The target is a flagellar protein from Azospirillum, possibly a single domain of it.

Target sequence: MPLKFVLRPNEKVIINGAVIGAGDRPGSFFLYNTANFLRGREVLKEEQIDCIEKKLYFVIQLIYIFPEDAVLNLQRFAAILAETRDARPDCSEDLNEIERLVEARNHYRALKICRKMFKGGSETAPSVEGASENPGVDPAP

Starting minibinder sequence: SSEDEEIYKKVDKLIERAREGDDPEEIREEFYELFREARKSGSSNPLSYVQRMFLKFLPYLLDREDQ

Modelled complex:
């Protein structure tokens, strides 16, 4: 079955590097194949990078959005990951999981863990809960 | 190199046009063209710059509502 997802009015998403929007009215869409999908609220802007954890998030975001350039961006990821291990030895477990997820091409989950790191791991970090837990998955049939 | 510098100049001009409120679809399409040029160059620096600048303006494109 195709995956259904809904965009709110004026909501846009990036899908494999393309920007798609619903316009002034909500739009329902069907995704017939797996795609790398990110909502606008999940995009970290370069000017928002004020710590090493956000720098790490940013490079994982690049890998996720630009899969054809993964060789370049994985080299950067390795360098930034090493820098982050040095700066945050207290986050070693999370960093190991991020590395494992990136290696497994589960970039979206790696982004979620990384976001918790710069939010301090607080109990209710605003994140993707306003959208499907899995990008492109409608929680209800 | 001078090819790299040409790509940097084109990205800088594109950013200026985006700040001036040019059509988001034109901006996105020109980024696609800059990606193609940067990938052909064989150097990682121009591609990195294009990627970072695209992500700098992506939230603008996604949040801009097309008003």
């Amino acid at each position: 079955m195709p995956l259904k997802f809904v965009l709110r009015p004026n909501e846009k998403v990036i899908i494999n590097g393309a920007v798609i929007g619903a316009g002034d009215r909500p739009g329902s869409f069907f995704l017939y194949n797996t795609a790398n999908f990110l909502r606008g609220r999940e995009v970290l802007k370069e000017e928002q990078i004020d710590c090493i954890e956000k720098k790490l998030y940013f490079v994982i975001q690049l890998i996720y959005i630009f899969p054809e350039d993964a060789v370049l961006n994985l080299q950067r990821f390795a360098a930034i990951l090493a820098e982050t291990r040095d700066a945050r030895p207290d986050c070693s477990e999370d960093l190991n999981e991020i590395e494992r997820l990136v290696e497994a091409r589960n970039h979206y989950r790696a982004l979620k863990i990384c976001r918790k790191m710069f939010k301090g791991g607080s109990e209710t970090a605003p994140s993707v809960e306003g959208a499907s837990e899995n990008p492109g998955v409608d929680p209800a049939p | 190199s001078s090819e790299d510098e040409e790509i940097y100049k084109k990205v800088d001009k594109l950013i200026e046009r985006a700040r001036e409120g040019d059509d988001p679809e034109e901006i996105r399409e020109e980024f696609y063209e800059l990606f193609r040029e940067a990938r052909k160059s064989g150097s990682s620096n121009p591609l990195s710059y294009v990627q970072r600048m695209f992500l700098k303006f992506l939230p603008y494109l996604l949040d801009r509502e097309d008003q």

All structures and binding changes described here are computed predictions, not measurements.

## Trial 1: L55K and P59F

Making L55K and P59F together in the binder's third helix leaves predicted binding about where it started. Neither the starting design nor the variant settles convincingly on the target, so there are no reliable contacts to compare. The starting design remains the current lead.

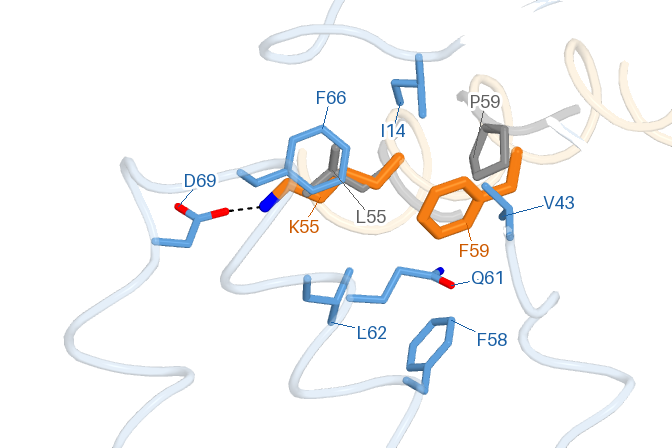
L55K and P59F, with the old binder laid onto the new pose, old side chains gray, new ones orange and target residues, including Val43, Phe58 and Phe66, blue. Here and below, any dashes link polar atoms that lie close in one sampled model; the discussion ignores those that don't recur across predictions.

## Trial 2: R28M and S44D

With R28M in helix 2 and S44D in helix 3, the modelled interaction gets stronger. The binder now takes up a defined position, with Asp44 against target Leu72 and Met28 making no consistent contact. An aspartate is an odd partner for leucine, so the benefit may be indirect, perhaps through stabilizing the start of helix 3, and neither mutation can be credited alone. Both are carried forward.

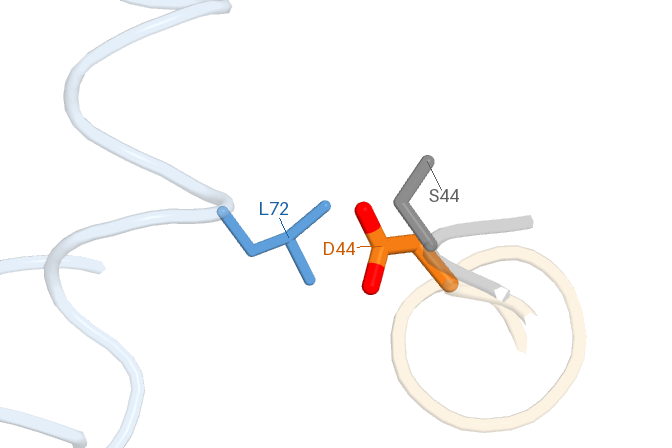
S44D beside target Leu72.

## Trial 3: K56V, P59I and R64F

Predicted affinity rises sharply with K56V, P59I and R64F. Binder Lys56 only grazes target Lys45 and Glu47, and the valine has no lasting contact. Ile59 takes over the proline's place against target Val43 and Lys45, plausibly making helix 3 more regular. In the following loop, Arg64 rests on target Asn10, whereas Phe64 makes a backbone hydrogen bond to target Lys12.

Elsewhere, binder Asp63 gains a salt bridge to target Lys45, and binder Gln51 loses a hydrogen bond to target Asp69. The individual contributions are unresolved, and the triple mutant becomes the current lead.

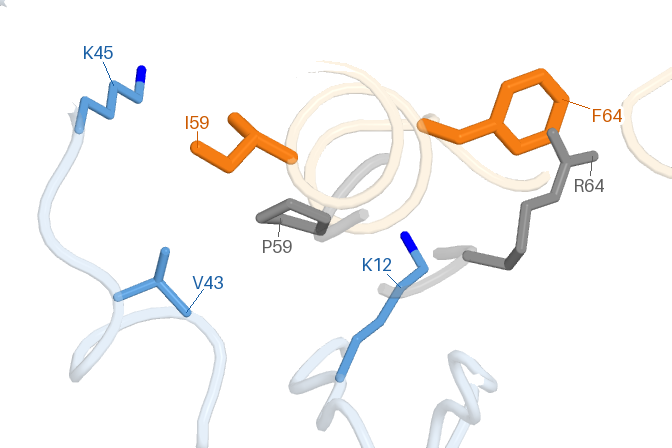
P59I and R64F with target Lys12, Val43 and Lys45, the old binder laid onto the new pose.

## Trial 4: D66N

D66N is predicted to impair binding severely. Asp66, in the binder's tail, only brushes target Lys12, yet with asparagine the binder can no longer be placed reliably. Losing a negative charge near that lysine may matter, but so light a contact does not explain so large a drop.

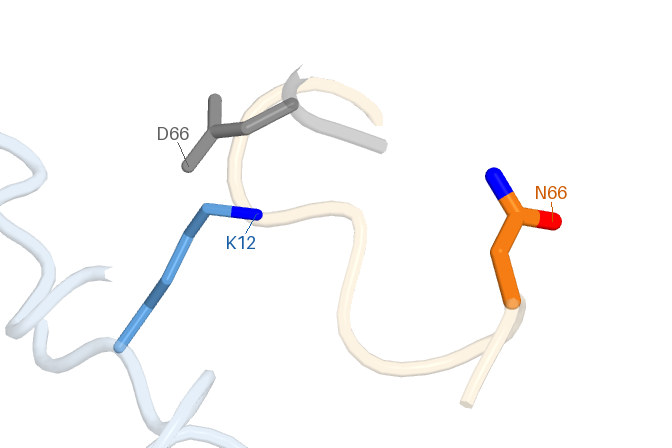
D66N near target Lys12, the variant laid onto the earlier design's pose.

## Trial 5: R39D and Q51M

The pair R39D and Q51M comes out far behind in the prediction. In the current lead, Arg39 on helix 2 forms salt bridges with target Glu68 and Asp69, while Gln51 on helix 3 lies against target Phe66 and hydrogen-bonds to target Asn73. The variant has no well-defined binding mode. Aspartate would face like charges and methionine cannot replace the amide's hydrogen bond, so either could be responsible.

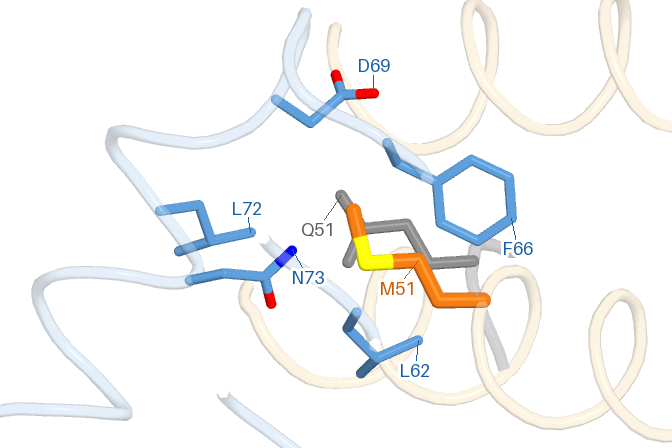
Q51M among target residues including Phe66, Asp69 and Asn73.

## Trial 6: L47D

The modelled interaction gets much weaker with L47D. Leu47, early in helix 3, sits against target Asp69 and Leu72, and with aspartate there the docking becomes uncertain. The likely cost is twofold: the target leucine loses a nonpolar partner, and the target aspartate gains a neighbour of the same charge.

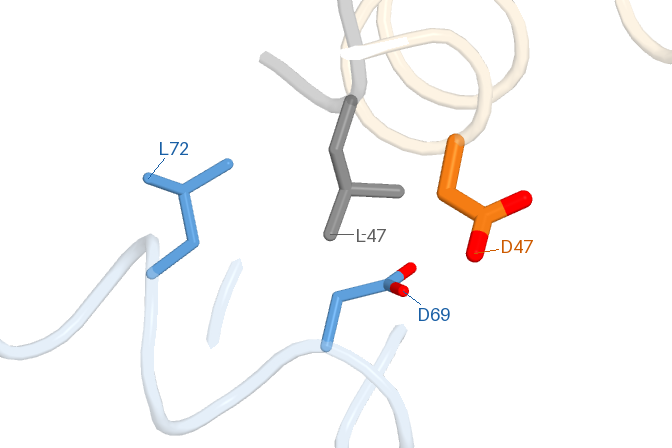
L47D with target Asp69 and Leu72.

## Trial 7: L62F

L62F makes predicted affinity fall steeply. Near the end of helix 3, binder Leu62 nestles among target Lys12, Val13, Ile14, Val19, Gly40 and Val43, a largely nonpolar patch built mostly from strands. Phenylalanine keeps Val19 and makes a backbone hydrogen bond to Lys12, but the binder shifts. Its Phe64 gives up its own bond to Lys12 and moves onto Ile14, Val19 and Gly40, its Leu61 leaves Val19, and its Asp63 loses target Lys45. The ring seems too bulky to sit as leucine does.

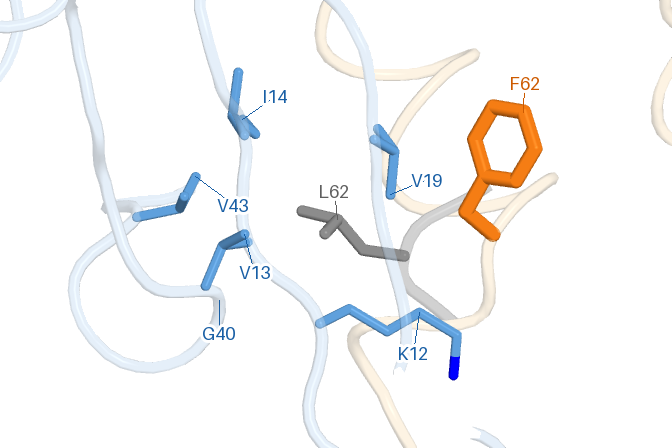
L62F with target Lys12, Val13, Ile14, Val19, Gly40 and Val43.

## Trial 8: L55T and L62V

Together, L55T and L62V are predicted to impair binding greatly. Binder Leu55 normally meets target Phe58 while binder Leu62 covers the strand patch, and the variant finds no dependable position. Both replacements are shorter and β-branched, which could cost reach as well as helix stability, though their effects cannot be separated.

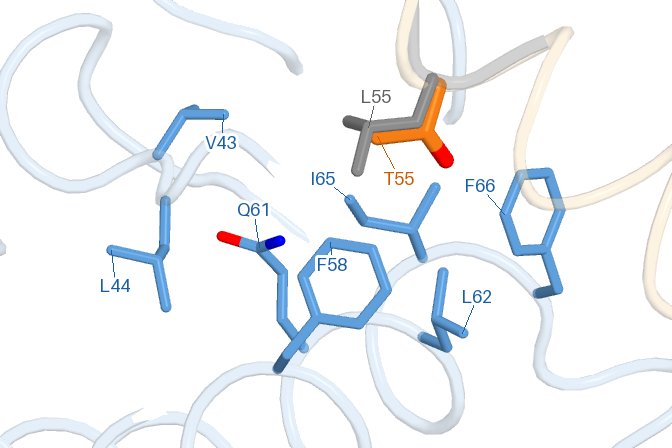
L55T with target Phe58 and its neighbours, the variant laid onto the earlier design's pose.

## Trial 9: L61I

L61I falls far behind the current lead in the prediction. Leu61 on helix 3 touches target Val19, but isoleucine holds no steady contact and the binder moves. Its Tyr60 picks up target Lys45, while its Ser48, Leu58 and Leu62 lose target Arg76, Ile14 and Val13, respectively. Since the two side chains are isomers, the position appears sensitive to shape.

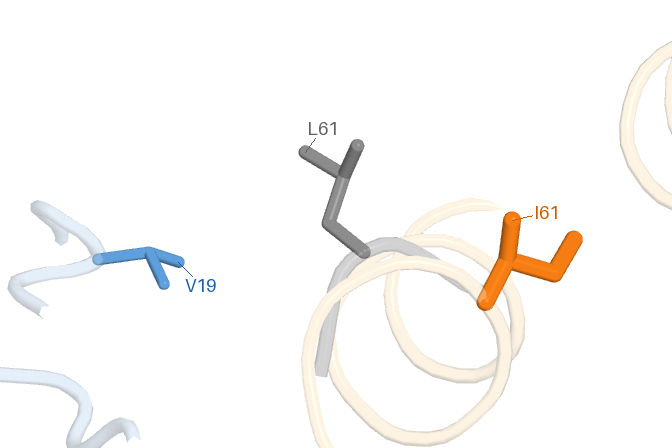
L61I beside target Val19.

## Trial 10: L62N

With L62N, predicted affinity drops a long way. The leucine's contacts around target Val13, Ile14 and Val19 give way to a complex too uncertain to interpret. Asparagine is close to leucine in size, but its amide probably pays for leaving water without finding good partners on this surface.

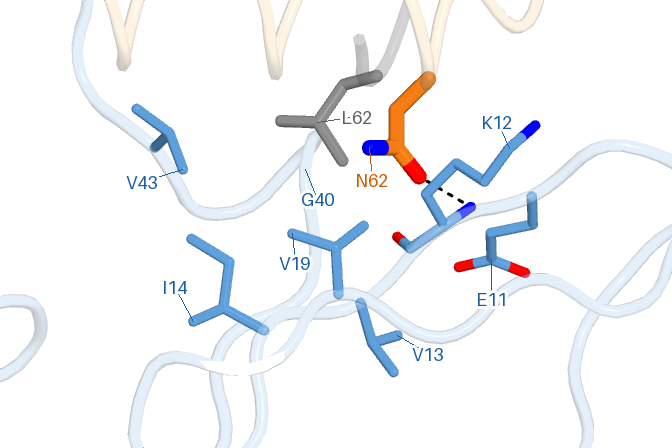
L62N among target residues including Val13, Ile14 and Val19.

## Trial 11: L47W and R52H

Combining L47W and R52H in helix 3 weakens the modelled interaction. Trp47 only skims target Asp69 and gives up the leucine's contact with target Leu72. His52 stays against target Phe58 but replaces the arginine's salt bridge to target Glu46 with a hydrogen bond.

Binder Leu55 gains target Gln61, Leu62 and Ile65, yet on helix 2, Phe35 leaves target Phe66 and Arg39 loses its salt bridges. The added packing apparently does not cover these losses, and neither mutation is kept.

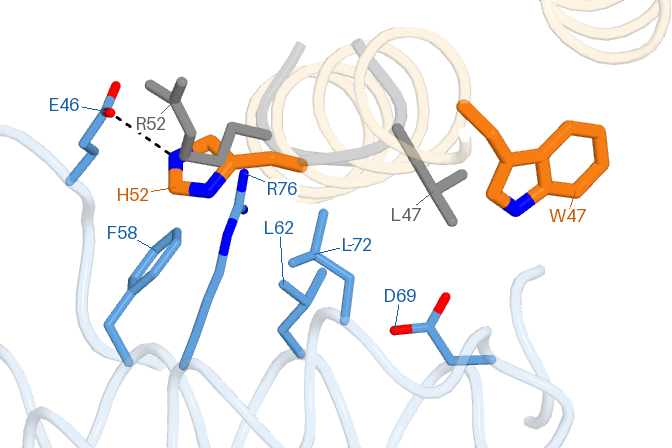
R52H and L47W with target residues including Glu46, Phe58, Asp69 and Leu72.

## Trial 12: F54L and L62D

F54L with L62D brings a large fall in predicted affinity. In the current lead, Phe54 on helix 3 leans on target Phe66, whereas the variant cannot be docked with confidence. Putting a charge into the nonpolar seat of binder Leu62 is the likelier cause, given L62N, although F54L may contribute.

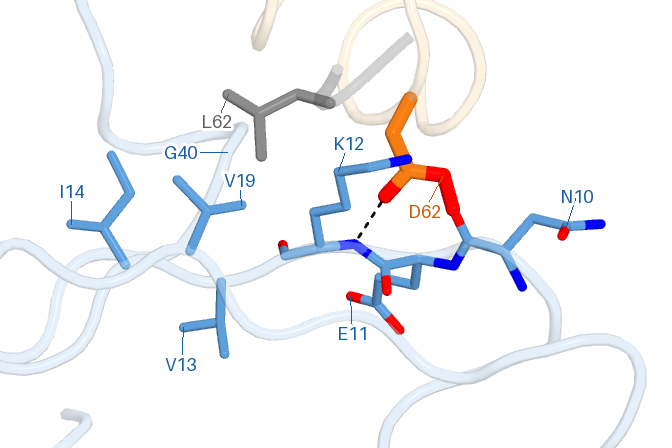
L62D with target residues including Lys12, Val13, Ile14 and Val19.

## Trial 13: Q51L and I59L

The modelled interaction is far weaker after Q51L and I59L, and the binder's placement becomes unclear. Leucine at 51 cannot make the glutamine's hydrogen bond to target Asn73, and leucine at 59 changes the shape offered to target Val43 and Lys45. This echoes trial 5, but again Gln51 is not changed alone.

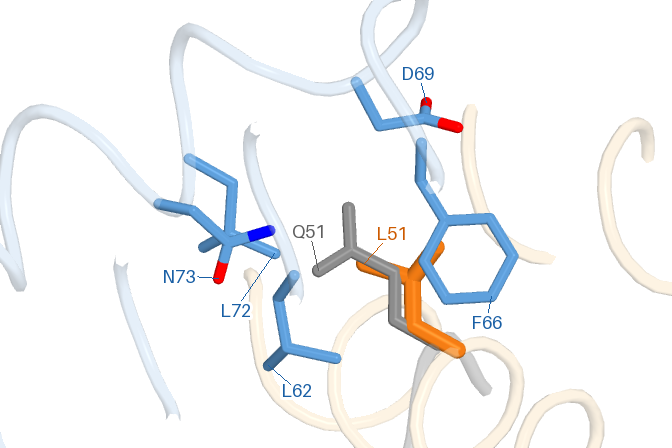
Q51L with target residues including Phe66 and Asn73.

## Trial 14: L55Y and F64L

The variant carrying L55Y and F64L trails by a wide margin in the prediction. Tyr55 keeps the leucine's contact with target Phe58, adds target Val43, Leu62, Ile65 and Phe66, and hydrogen-bonds to target Gln61 and the backbone of target Leu44. Leu64 retains the backbone bond to target Lys12.

However, binder Arg52, Ile59 and Leu62 lose target Phe58, Val43 and Val13, respectively. The tyrosine may make its contacts at its neighbours' expense, though removing the Phe64 ring could also matter.

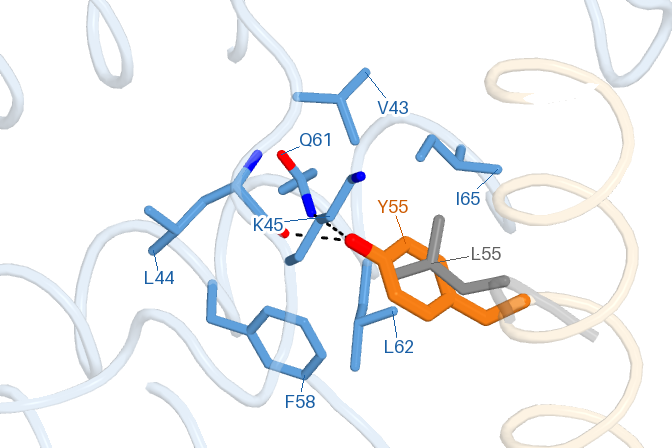
L55Y among target residues including Val43, Leu44, Phe58 and Gln61.

## Trial 15: D63E

D63E is predicted to improve binding. At this position at the end of helix 3, both aspartate and glutamate form a salt bridge with target Lys45, so the contacts alone do not explain the gain. The extra methylene may allow a more relaxed bridge, and glutamate is also the better helix former. The mutation joins the current lead.

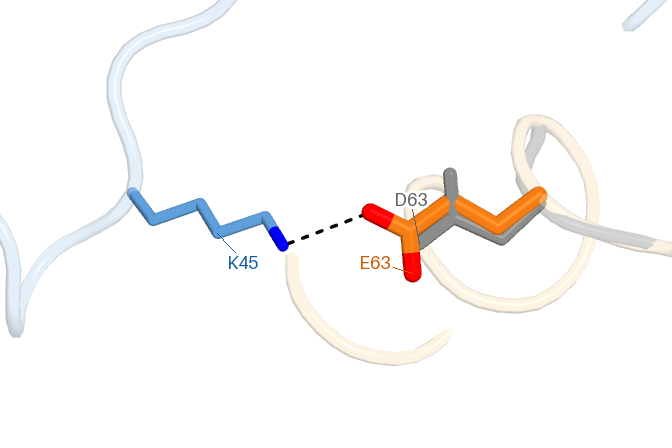
D63E beside target Lys45.

## Trial 16: F54T

Predicted affinity hardly moves with F54T. Threonine still touches target Phe66, as the phenylalanine does. Binder Phe35 gains contact with target Asp69 and binder Gln51 bonds to that residue's backbone, while binder Leu47 loses target Leu72. An aromatic ring seems dispensable at 54, but the current lead keeps it.

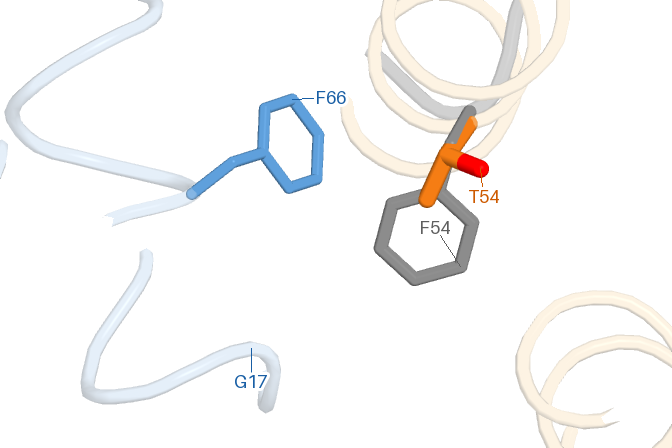
F54T with target Gly17 and Phe66.

## Trial 17: V56K

V56K, which restores the starting residue, comes out level in the prediction. Neither side chain at this helix 3 position engages the target consistently. That suggests the gain in trial 3 comes mainly from P59I, R64F or both. Val56 stays.

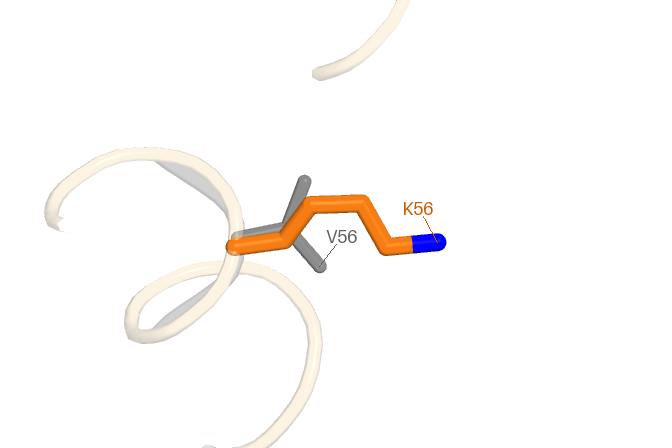
V56K, with no target residue close enough to be drawn.

## Trial 18: F35Y, Q51A and E63L

The combination of F35Y, Q51A and E63L makes the modelled interaction much weaker, leaving no trustworthy arrangement of the complex. Tyrosine adds a hydroxyl to a ring that rests on target Phe66, alanine removes the amide that bonds to target Asn73, and leucine removes the charge paired with target Lys45. Any of these could contribute, and none is kept.

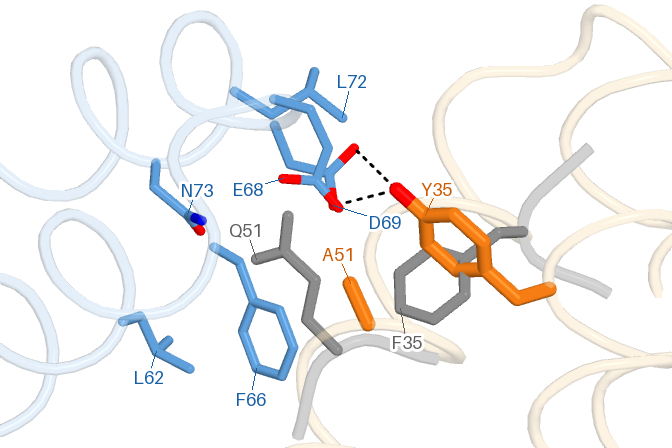
Q51A and F35Y with target residues including Phe66, Asp69 and Asn73.

## What the target wants from a binder

The best design is that of trial 15, which carries R28M, S44D, K56V, P59I, D63E and R64F and is predicted to bind far better than the start, with a confidently modelled interface.

Final sequence: SSEDEEIYKKVDKLIERAREGDDPEEIMEEFYELFREARKSGSDNPLSYVQRMFLVFLIYLLEFEDQ

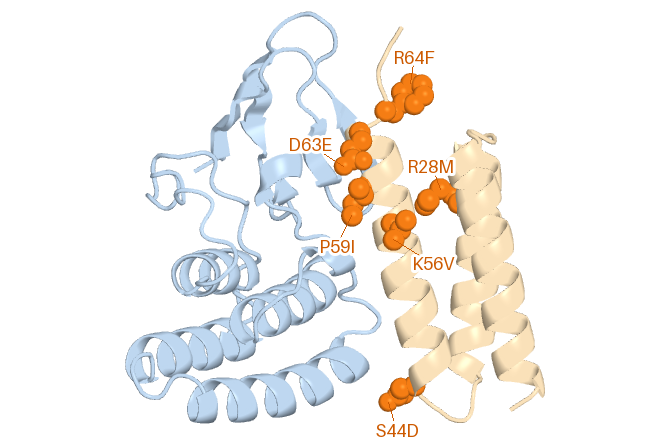
The final complex, with the target pale blue, the binder pale orange and side chains that differ from the start as orange spheres.

The predictions favor a helix with a well-fitted aliphatic face. Binder Leu62 covers the patch around target Val13, Ile14 and Val19, flanked by binder Leu58 and Leu61, while binder Ile59, Leu55 and Leu47 meet target Val43, Phe58 and Leu72, respectively. Single mutations support leucine at 47, 61 and 62 most directly. Binder Phe35 and Phe54 contact target Phe66, though threonine serves about as well at 54, and position 56 accepts valine or lysine.

Around this face, the predictions favor matched polar partners: glutamate over aspartate at 63 for target Lys45, arginines at 39 and 52 for target Asp69 and Glu46, and hydrogen bonds from binder Ser48, Gln51 and the Phe64 backbone to target Arg76, Asn73 and Lys12. The case for 39, 51 and 52 rests on combined mutations, and that for 48 on the modelled contact.

They disfavor an aromatic or polar residue at 62, isoleucine at 61, an acid at 47 and asparagine in place of Asp66. Larger rings at 47 or 55 also deserve caution, since the variants carrying them gain new contacts but lose established ones, and their predicted affinity falls.